Binder mutations against a bacterial polymerase beta nucleotidyltransferase domain

The binder, a 63-residue minibinder with two helices, covers a largely acidic helix of a bacterial polymerase beta nucleotidyltransferase domain-containing protein, along with a nearby strand, loops and the start of another helix. Every structure and binding outcome here is computed, not measured.

Target sequence: MKIKKYLINNDEKDKILESIKCILNSMPEIIFAYVHGSFLEPKGFGDIDIAVYLKDENFSDKIINYEIELEIKLEEKLKYPVDVRVLNFAPLSFQYQTIKSGILLVEKDGDRRVEFQTRTLDFYFDFAPFRKQYLKEVLRLGD

Starting binder: DEEEEEEEKEIIFKILLDFLTKIANKILPAIKVDDEEYNYEIKMFLKGKVKDLLKVFKKYMKQ

Structure prediction before any mutation:
Amino acid sequence: MKIKKYLINNDEKDKILESIKCILNSMPEIIFAYVHGSFLEPKGFGDIDIAVYLKDENFSDKIINYEIELEIKLEEKLKYPVDVRVLNFAPLSFQYQTIKSGILLVEKDGDRRVEFQTRTLDFYFDFAPFRKQYLKEVLRLGD
Amino acid sequence: DEEEEEEEKEIIFKILLDFLTKIANKILPAIKVDDEEYNYEIKMFLKGKVKDLLKVFKKYMKQ
């Protein structure tokens, strides 16, 4: 399979980010959102990675539907592939990577965003070393 | 006529999206393992396949 990469200048990237920001701001269920991944890097990108945090978390069996609908909505406007992920139920490692390397694009509730960031960082650093050590011990014993 | 035809295509697209995502959500619990990161990657893989299929239907409906 071919993997297409796009190279565009920063002015075009800024226009894309403003379009995304405008669309996401119009959606009341989105509390905050990040852009992340290779779009932020100068060497090109295969898609635009967006992570959103939703107001209510009672849609667990509708998350895929939501992500796809938003991806298609954004792709129709932007003309680039888009990957949307809902942070509320994503693994801790994904949440951490988004905070670490992403750029905050939309923030409608700063207190909730700071709470999410603080909790994610606290959990990630408390558990990451133990998790790696545990897996190493299990794999060594399974030899 | 053209406006009415476009509205029908949007309705059909939303029905297909809802149907396919409901199927995906039924599959995910059946293949879940004890690894949150792996389960998430499988979920994202399945999402990608649903999206690919929807794009094929959308292209086909355009003729």

Mutations are always in the binder, and each candidate is built from and compared with the best design so far.

1. Problem: Binder I42, in helix 2, has no steady target contact. Is I42M bad news for binding? Solution: No, it is predicted to be good news, and I42M is kept. Methionine makes no steady contact either, so the interface does not explain the gain.

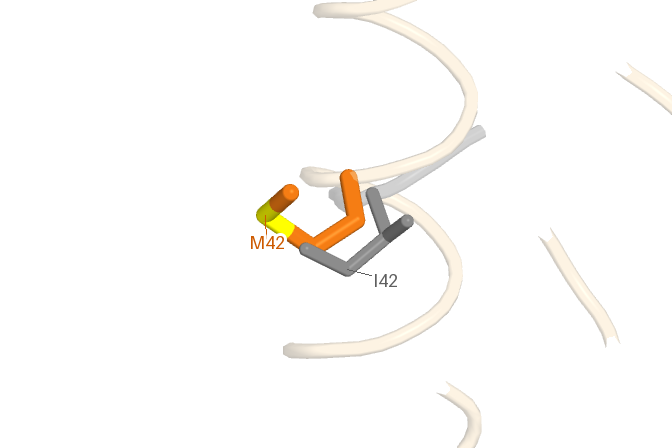
Close-up of I42M, with the old side chain gray and the new one orange; target residues, blue in these close-ups, are too distant to appear. Here and below, any dashes link polar atoms that lie close in one sampled model; the text goes by what most predictions agree on, which may be fewer bonds.

2. Problem: Binder K47, in helix 2, lies against target I64, E67 and I68, forms salt bridges with E67, E71 and D83, and hydrogen-bonds to the V84 backbone, close to the positive R85. Evaluate the effect of K47A on affinity. Solution: Predicted affinity decreases sharply, and no reliable binding arrangement emerges. Alanine has neither the reach nor the charge to serve this acidic cluster, which likely anchors the binder.

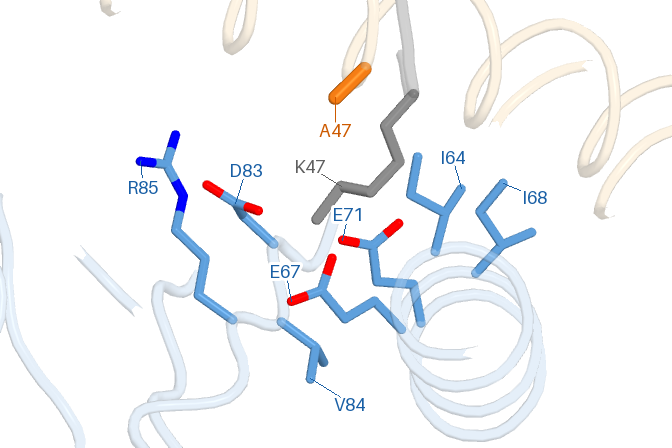
K47A laid onto the earlier design's pose, with target I64, E67, I68, E71 and D83 to R85.

3. Problem: Binder M44, in helix 2, rests on target R85. If the design acquires M44W, which way would binding move? Solution: Downward, the prediction says. Tryptophan keeps the R85 contact and adds a hydrogen bond to D83, but its rigid ring may fit less comfortably than flexible methionine.

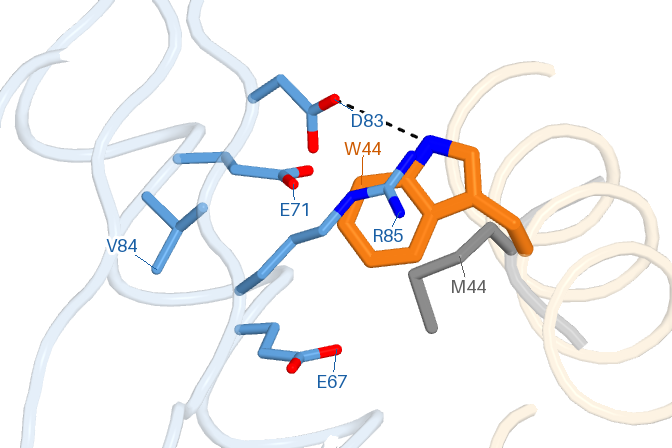
M44W near target E67, E71, D83, V84 and R85.

4. Problem: In binder helix 1, L17 nestles against target N65, I68 and E69, while N25 only grazes D61 and I64. Is L17V+N25D bad news? Solution: Yes, predicted binding is far worse. Valine reaches only N65, aspartate remains peripheral, and binder K14 loses its salt bridge to E69. Reduced packing or a negative charge near D61 could be responsible.

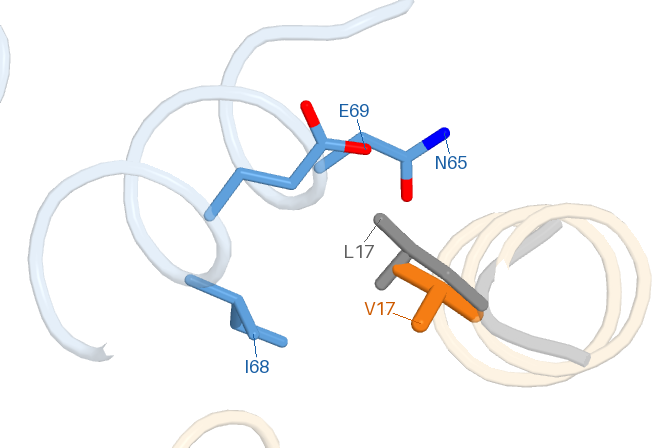
L17V with target N65, I68 and E69.

5. Problem: Binder Y40, in helix 2, lies on target R85, A90 and P91, and K47 engages the acidic cluster. Evaluate Y40F+K47R. Solution: Predicted affinity falls steeply, with no dependable model of the complex. The missing tyrosine hydroxyl or arginine's bulkier tip may be at fault; the pair leaves this open.

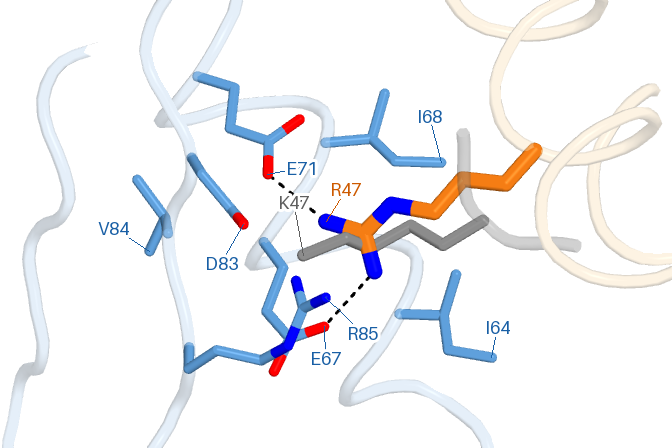
K47R with target I64, E67, I68, E71 and D83 to R85.

6. Problem: Suppose Y40, on target R85, A90 and P91, changes alone. Where would Y40R move binding? Solution: Far downward in the prediction, again without a trustworthy pose. Arginine removes the aromatic ring and brings positive charge toward R85, both plausible penalties.

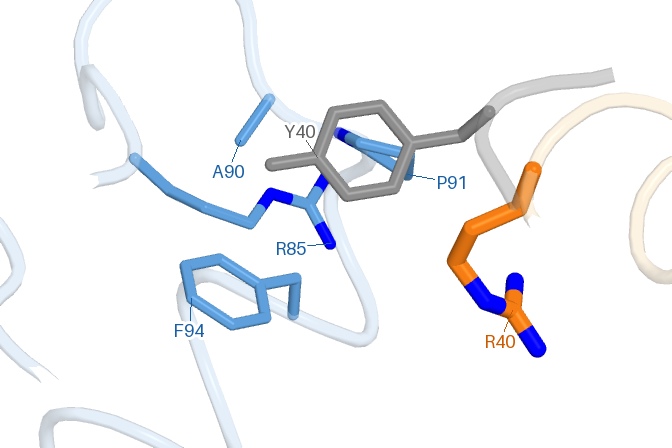
Y40R with target R85, A90, P91 and F94.

7. Problem: Binder L17 touches target N65, I68 and E69. K51, in helix 2, lies along I68 and E71, pairs with E71 and E75, and hydrogen-bonds to the V82 backbone. Is L17K+K51R bad news? Solution: Yes, predicted binding suffers badly. K17 pairs with E69 but leaves N65 and I68, while R51 gains I72 but loses E75 and V82. Binder F13, K14 and T21 also lose contacts, though N25 gains one. The new salt bridge apparently cannot offset the disruption, for which either mutation could be responsible.

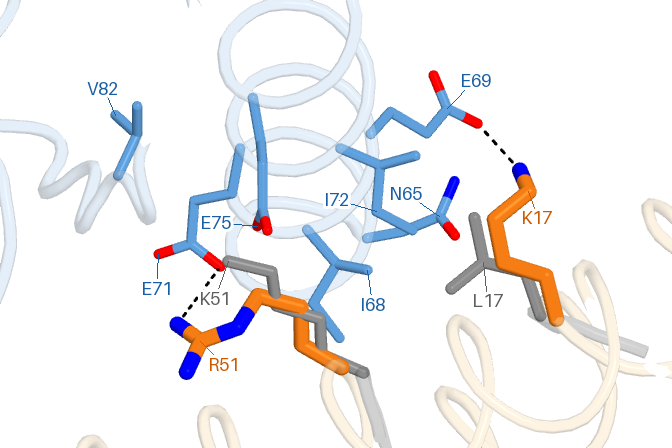
L17K+K51R with target N65, I68, E69, E71, I72, E75 and V82.

8. Problem: Binder T21, in helix 1, contacts target I64 and N65 and hydrogen-bonds to the latter; L54, in helix 2, skims I68. Evaluate T21E+L54I. Solution: Predicted affinity decreases. E21 only brushes N65, and I54 only brushes I68 and I72. Binder F13, K14 and L17 lose contacts while L28, P29 and K51 gain some, suggesting a shifted binder. Glutamate may be too long and acidic here, though its effect is not isolated.

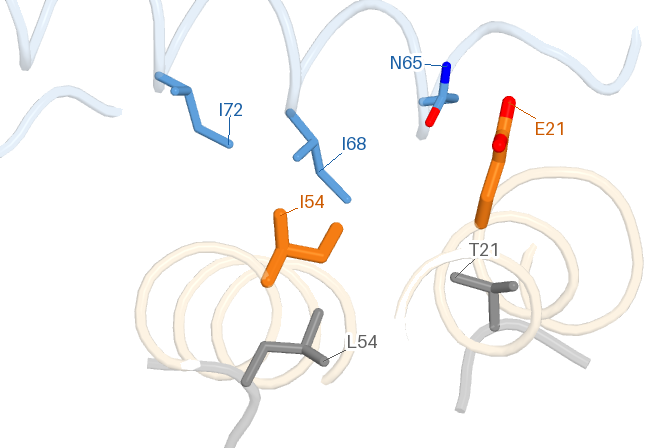
T21E+L54I, with the old binder laid onto the new pose, beside target N65, I68 and I72.

9. Problem: In binder helix 2, E37 hydrogen-bonds to target S93 and K55 forms a salt bridge with E75. Which way would E37D+K55M move binding? Solution: Upward, by prediction, and both mutations are kept. D37 preserves the S93 bond, while M55 trades the salt bridge for packing on I72. Covering this hydrophobic residue may be worth more than an exposed charge pair, but the shorter aspartate could contribute too.

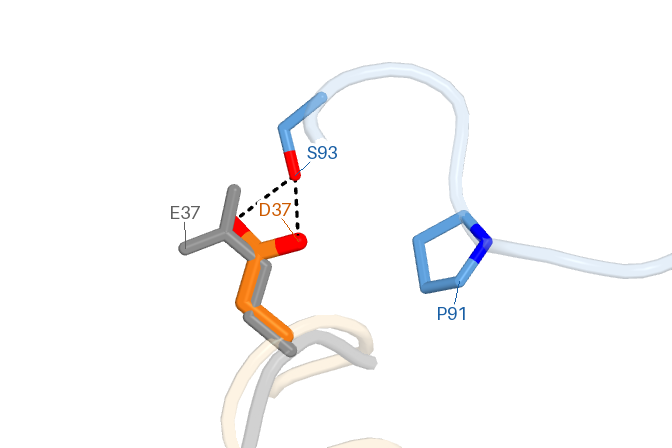
E37D with target P91 and S93.

10. Problem: Binder P29, in helix 1, and K59, in helix 2, lack steady target contacts. Is P29A+K59A bad news? Solution: No, predicted binding improves, and both are carried forward. Neither alanine engages the target, and a salt bridge from binder E41 to target R85 disappears, so contacts offer no explanation. Alanine's preference for helices may steady the binder.

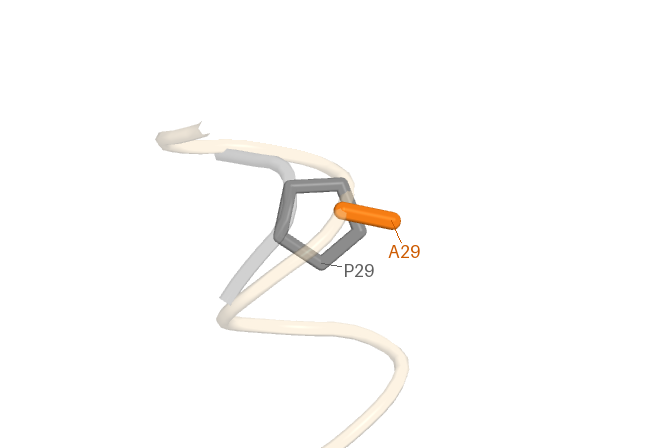
P29A, with no target residue near enough to draw.

11. Problem: In binder helix 1, K14 pairs with target E69, and T21 contacts I64 and N65. Evaluate K14A+T21S. Solution: There is no discernible effect on predicted affinity, so the pair is not kept. The E69 salt bridge goes, as does binder L54's packing on I68, but serine still touches I64 and hydrogen-bonds to N65. The bridge seems dispensable, and a small hydroxyl side chain sufficient at 21.

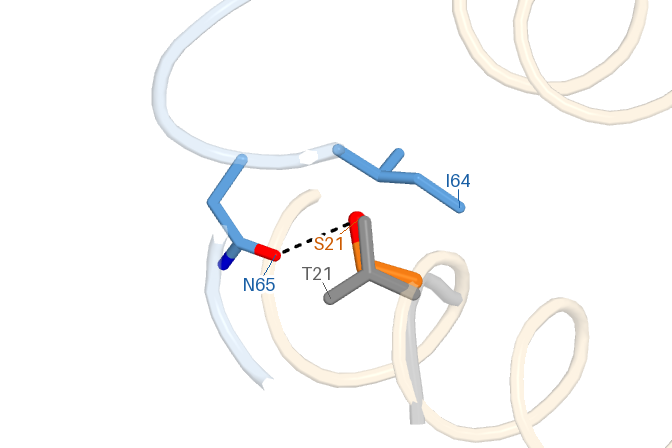
T21S with target I64 and N65.

12. Problem: Binder M61, near the end of helix 2, has no lasting target contact. Where would M61L move binding? Solution: Probably nowhere; the prediction stays flat and M61 remains. Leucine also stays clear of the target, and binder L54 loses its I68 contact at no evident cost.

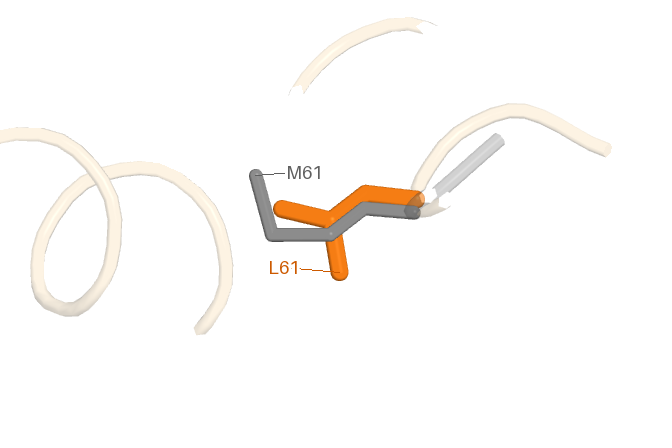
M61L, with no target residue within drawing range.

13. Problem: Binder K32, in the connecting loop, makes no steady target contact, while V50, in helix 2, sits against target I68. Is K32G+V50A bad news? Solution: Yes, predicted binding is much weaker. Glycine adds no contact, alanine scarcely reaches I68, and binder N25 loses its hydrogen bond to the D61 backbone. Thinner hydrophobic packing is a likely cause, although a looser loop may share the blame.

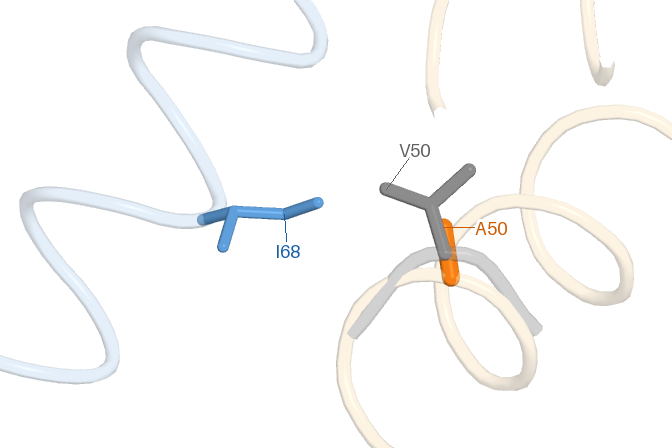
V50A with target I68.

14. Problem: Binder K22, in helix 1, has no steady partner on the target. Evaluate K22N. Solution: Predicted affinity is essentially unchanged, and K22 stays. Asparagine finds no partner either, consistent with a position outside the interface.

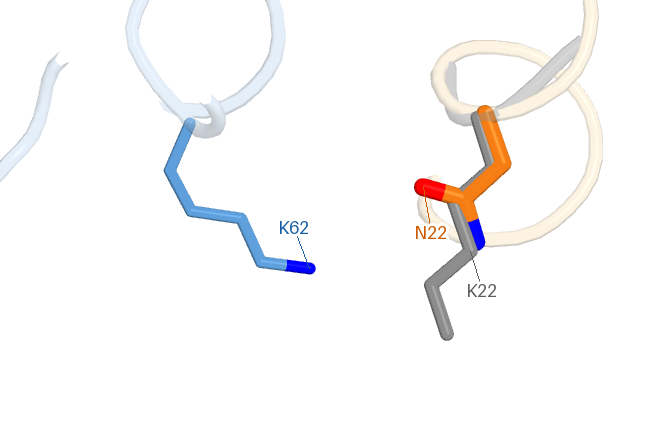
K22N with target K62.

15. Problem: Binder Y40 now lies on target R85, A90, P91 and F94. Which way would Y40H move binding? Solution: Downward, in the computed complex. Histidine touches P91 and hydrogen-bonds to R85 but gives up A90 and F94, while binder K43 gains a salt bridge to E67. The smaller, more polar ring probably covers this patch less well.

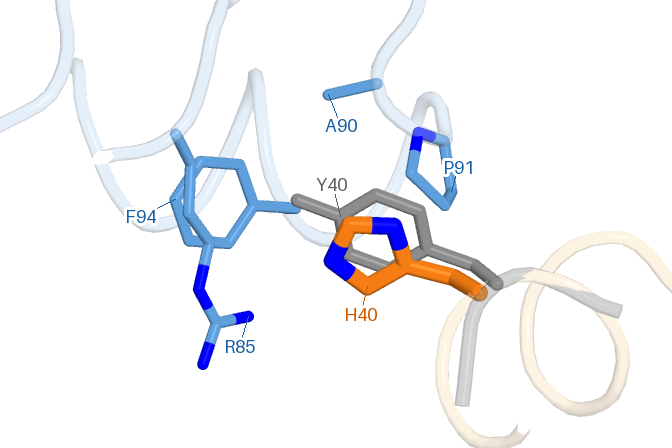
Y40H with target R85, A90, P91 and F94.

16. Problem: In binder helix 1, A24 grazes target I64 and I31 has no steady contact. Is A24V+I31L bad news? Solution: Neither good nor bad, by prediction, and the pair is dropped. Valine still only grazes I64, leucine adds no contact, and binder L54 slips off I68. The extra bulk at 24 seems to buy no packing.

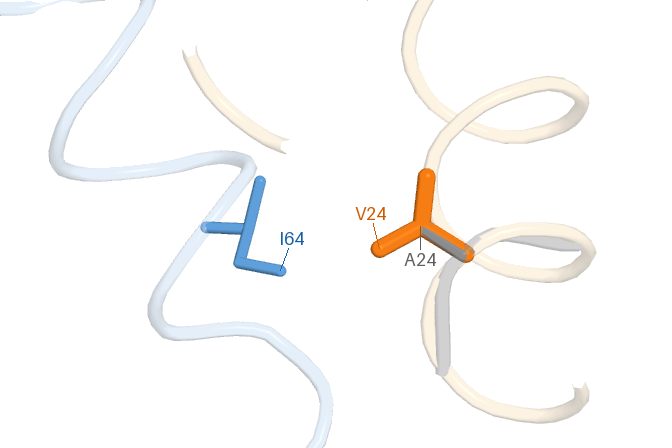
A24V with target I64.

17. Problem: Binder I23, in helix 1, lacks a steady target contact, and neighbouring A24 skims target I64. Evaluate I23Q+A24V. Solution: Predicted affinity holds about level, so neither is kept. Glutamine makes no steady contact, valine stays marginal, and binder L54 again leaves I68. Both positions appear tolerant of these changes.

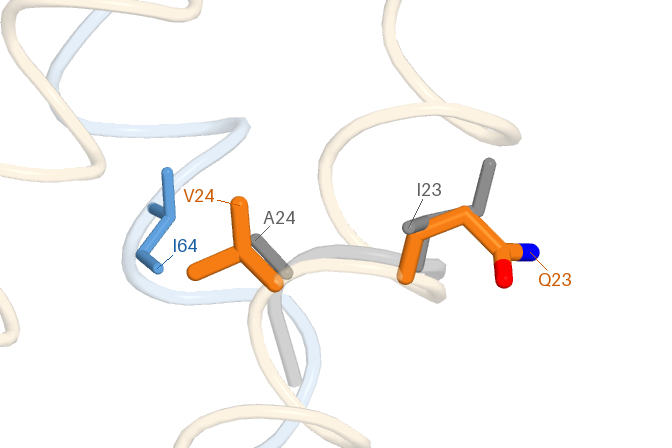
I23Q+A24V with target I64.

The best design overall is candidate 10, carrying P29A+E37D+I42M+K55M+K59A. It is predicted to bind far better than the starting design, with a confidently modelled interface.

Final binder: DEEEEEEEKEIIFKILLDFLTKIANKILAAIKVDDEDYNYEMKMFLKGKVKDLLMVFKAYMKQ

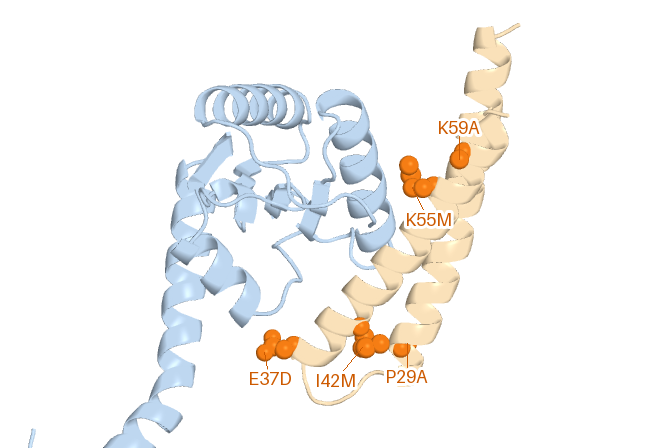
The whole final complex, with the target pale blue, the binder pale orange and side chains that differ from the start as orange spheres.

Against this target, the predictions favor lysine at binder position 47, reaching target E67, E71 and D83, and tyrosine at 40, covering R85, A90, P91 and F94. Mutating either alone lowers predicted binding. They also favor hydrophobic cover for target I68 and I72, supplied by binder F13, L17, V50 and M55, with K51 bridging to E71 and E75, although the evidence for these is indirect or comes from paired mutations. Position 21 appears to suit a small hydroxyl side chain beside target N65, 37 a short acid beside S93, and 44 a flexible methionine on R85.

The predictions argue against tryptophan at 44 and arginine or histidine at 40. Less conclusively, they discourage shrinking 17 or 50, putting charge at 17 or 21, and exchanging lysine for arginine at 47 or 51. An added hydrogen bond or salt bridge does not ensure better predicted binding, while changes away from the interface, such as I42M, can improve it.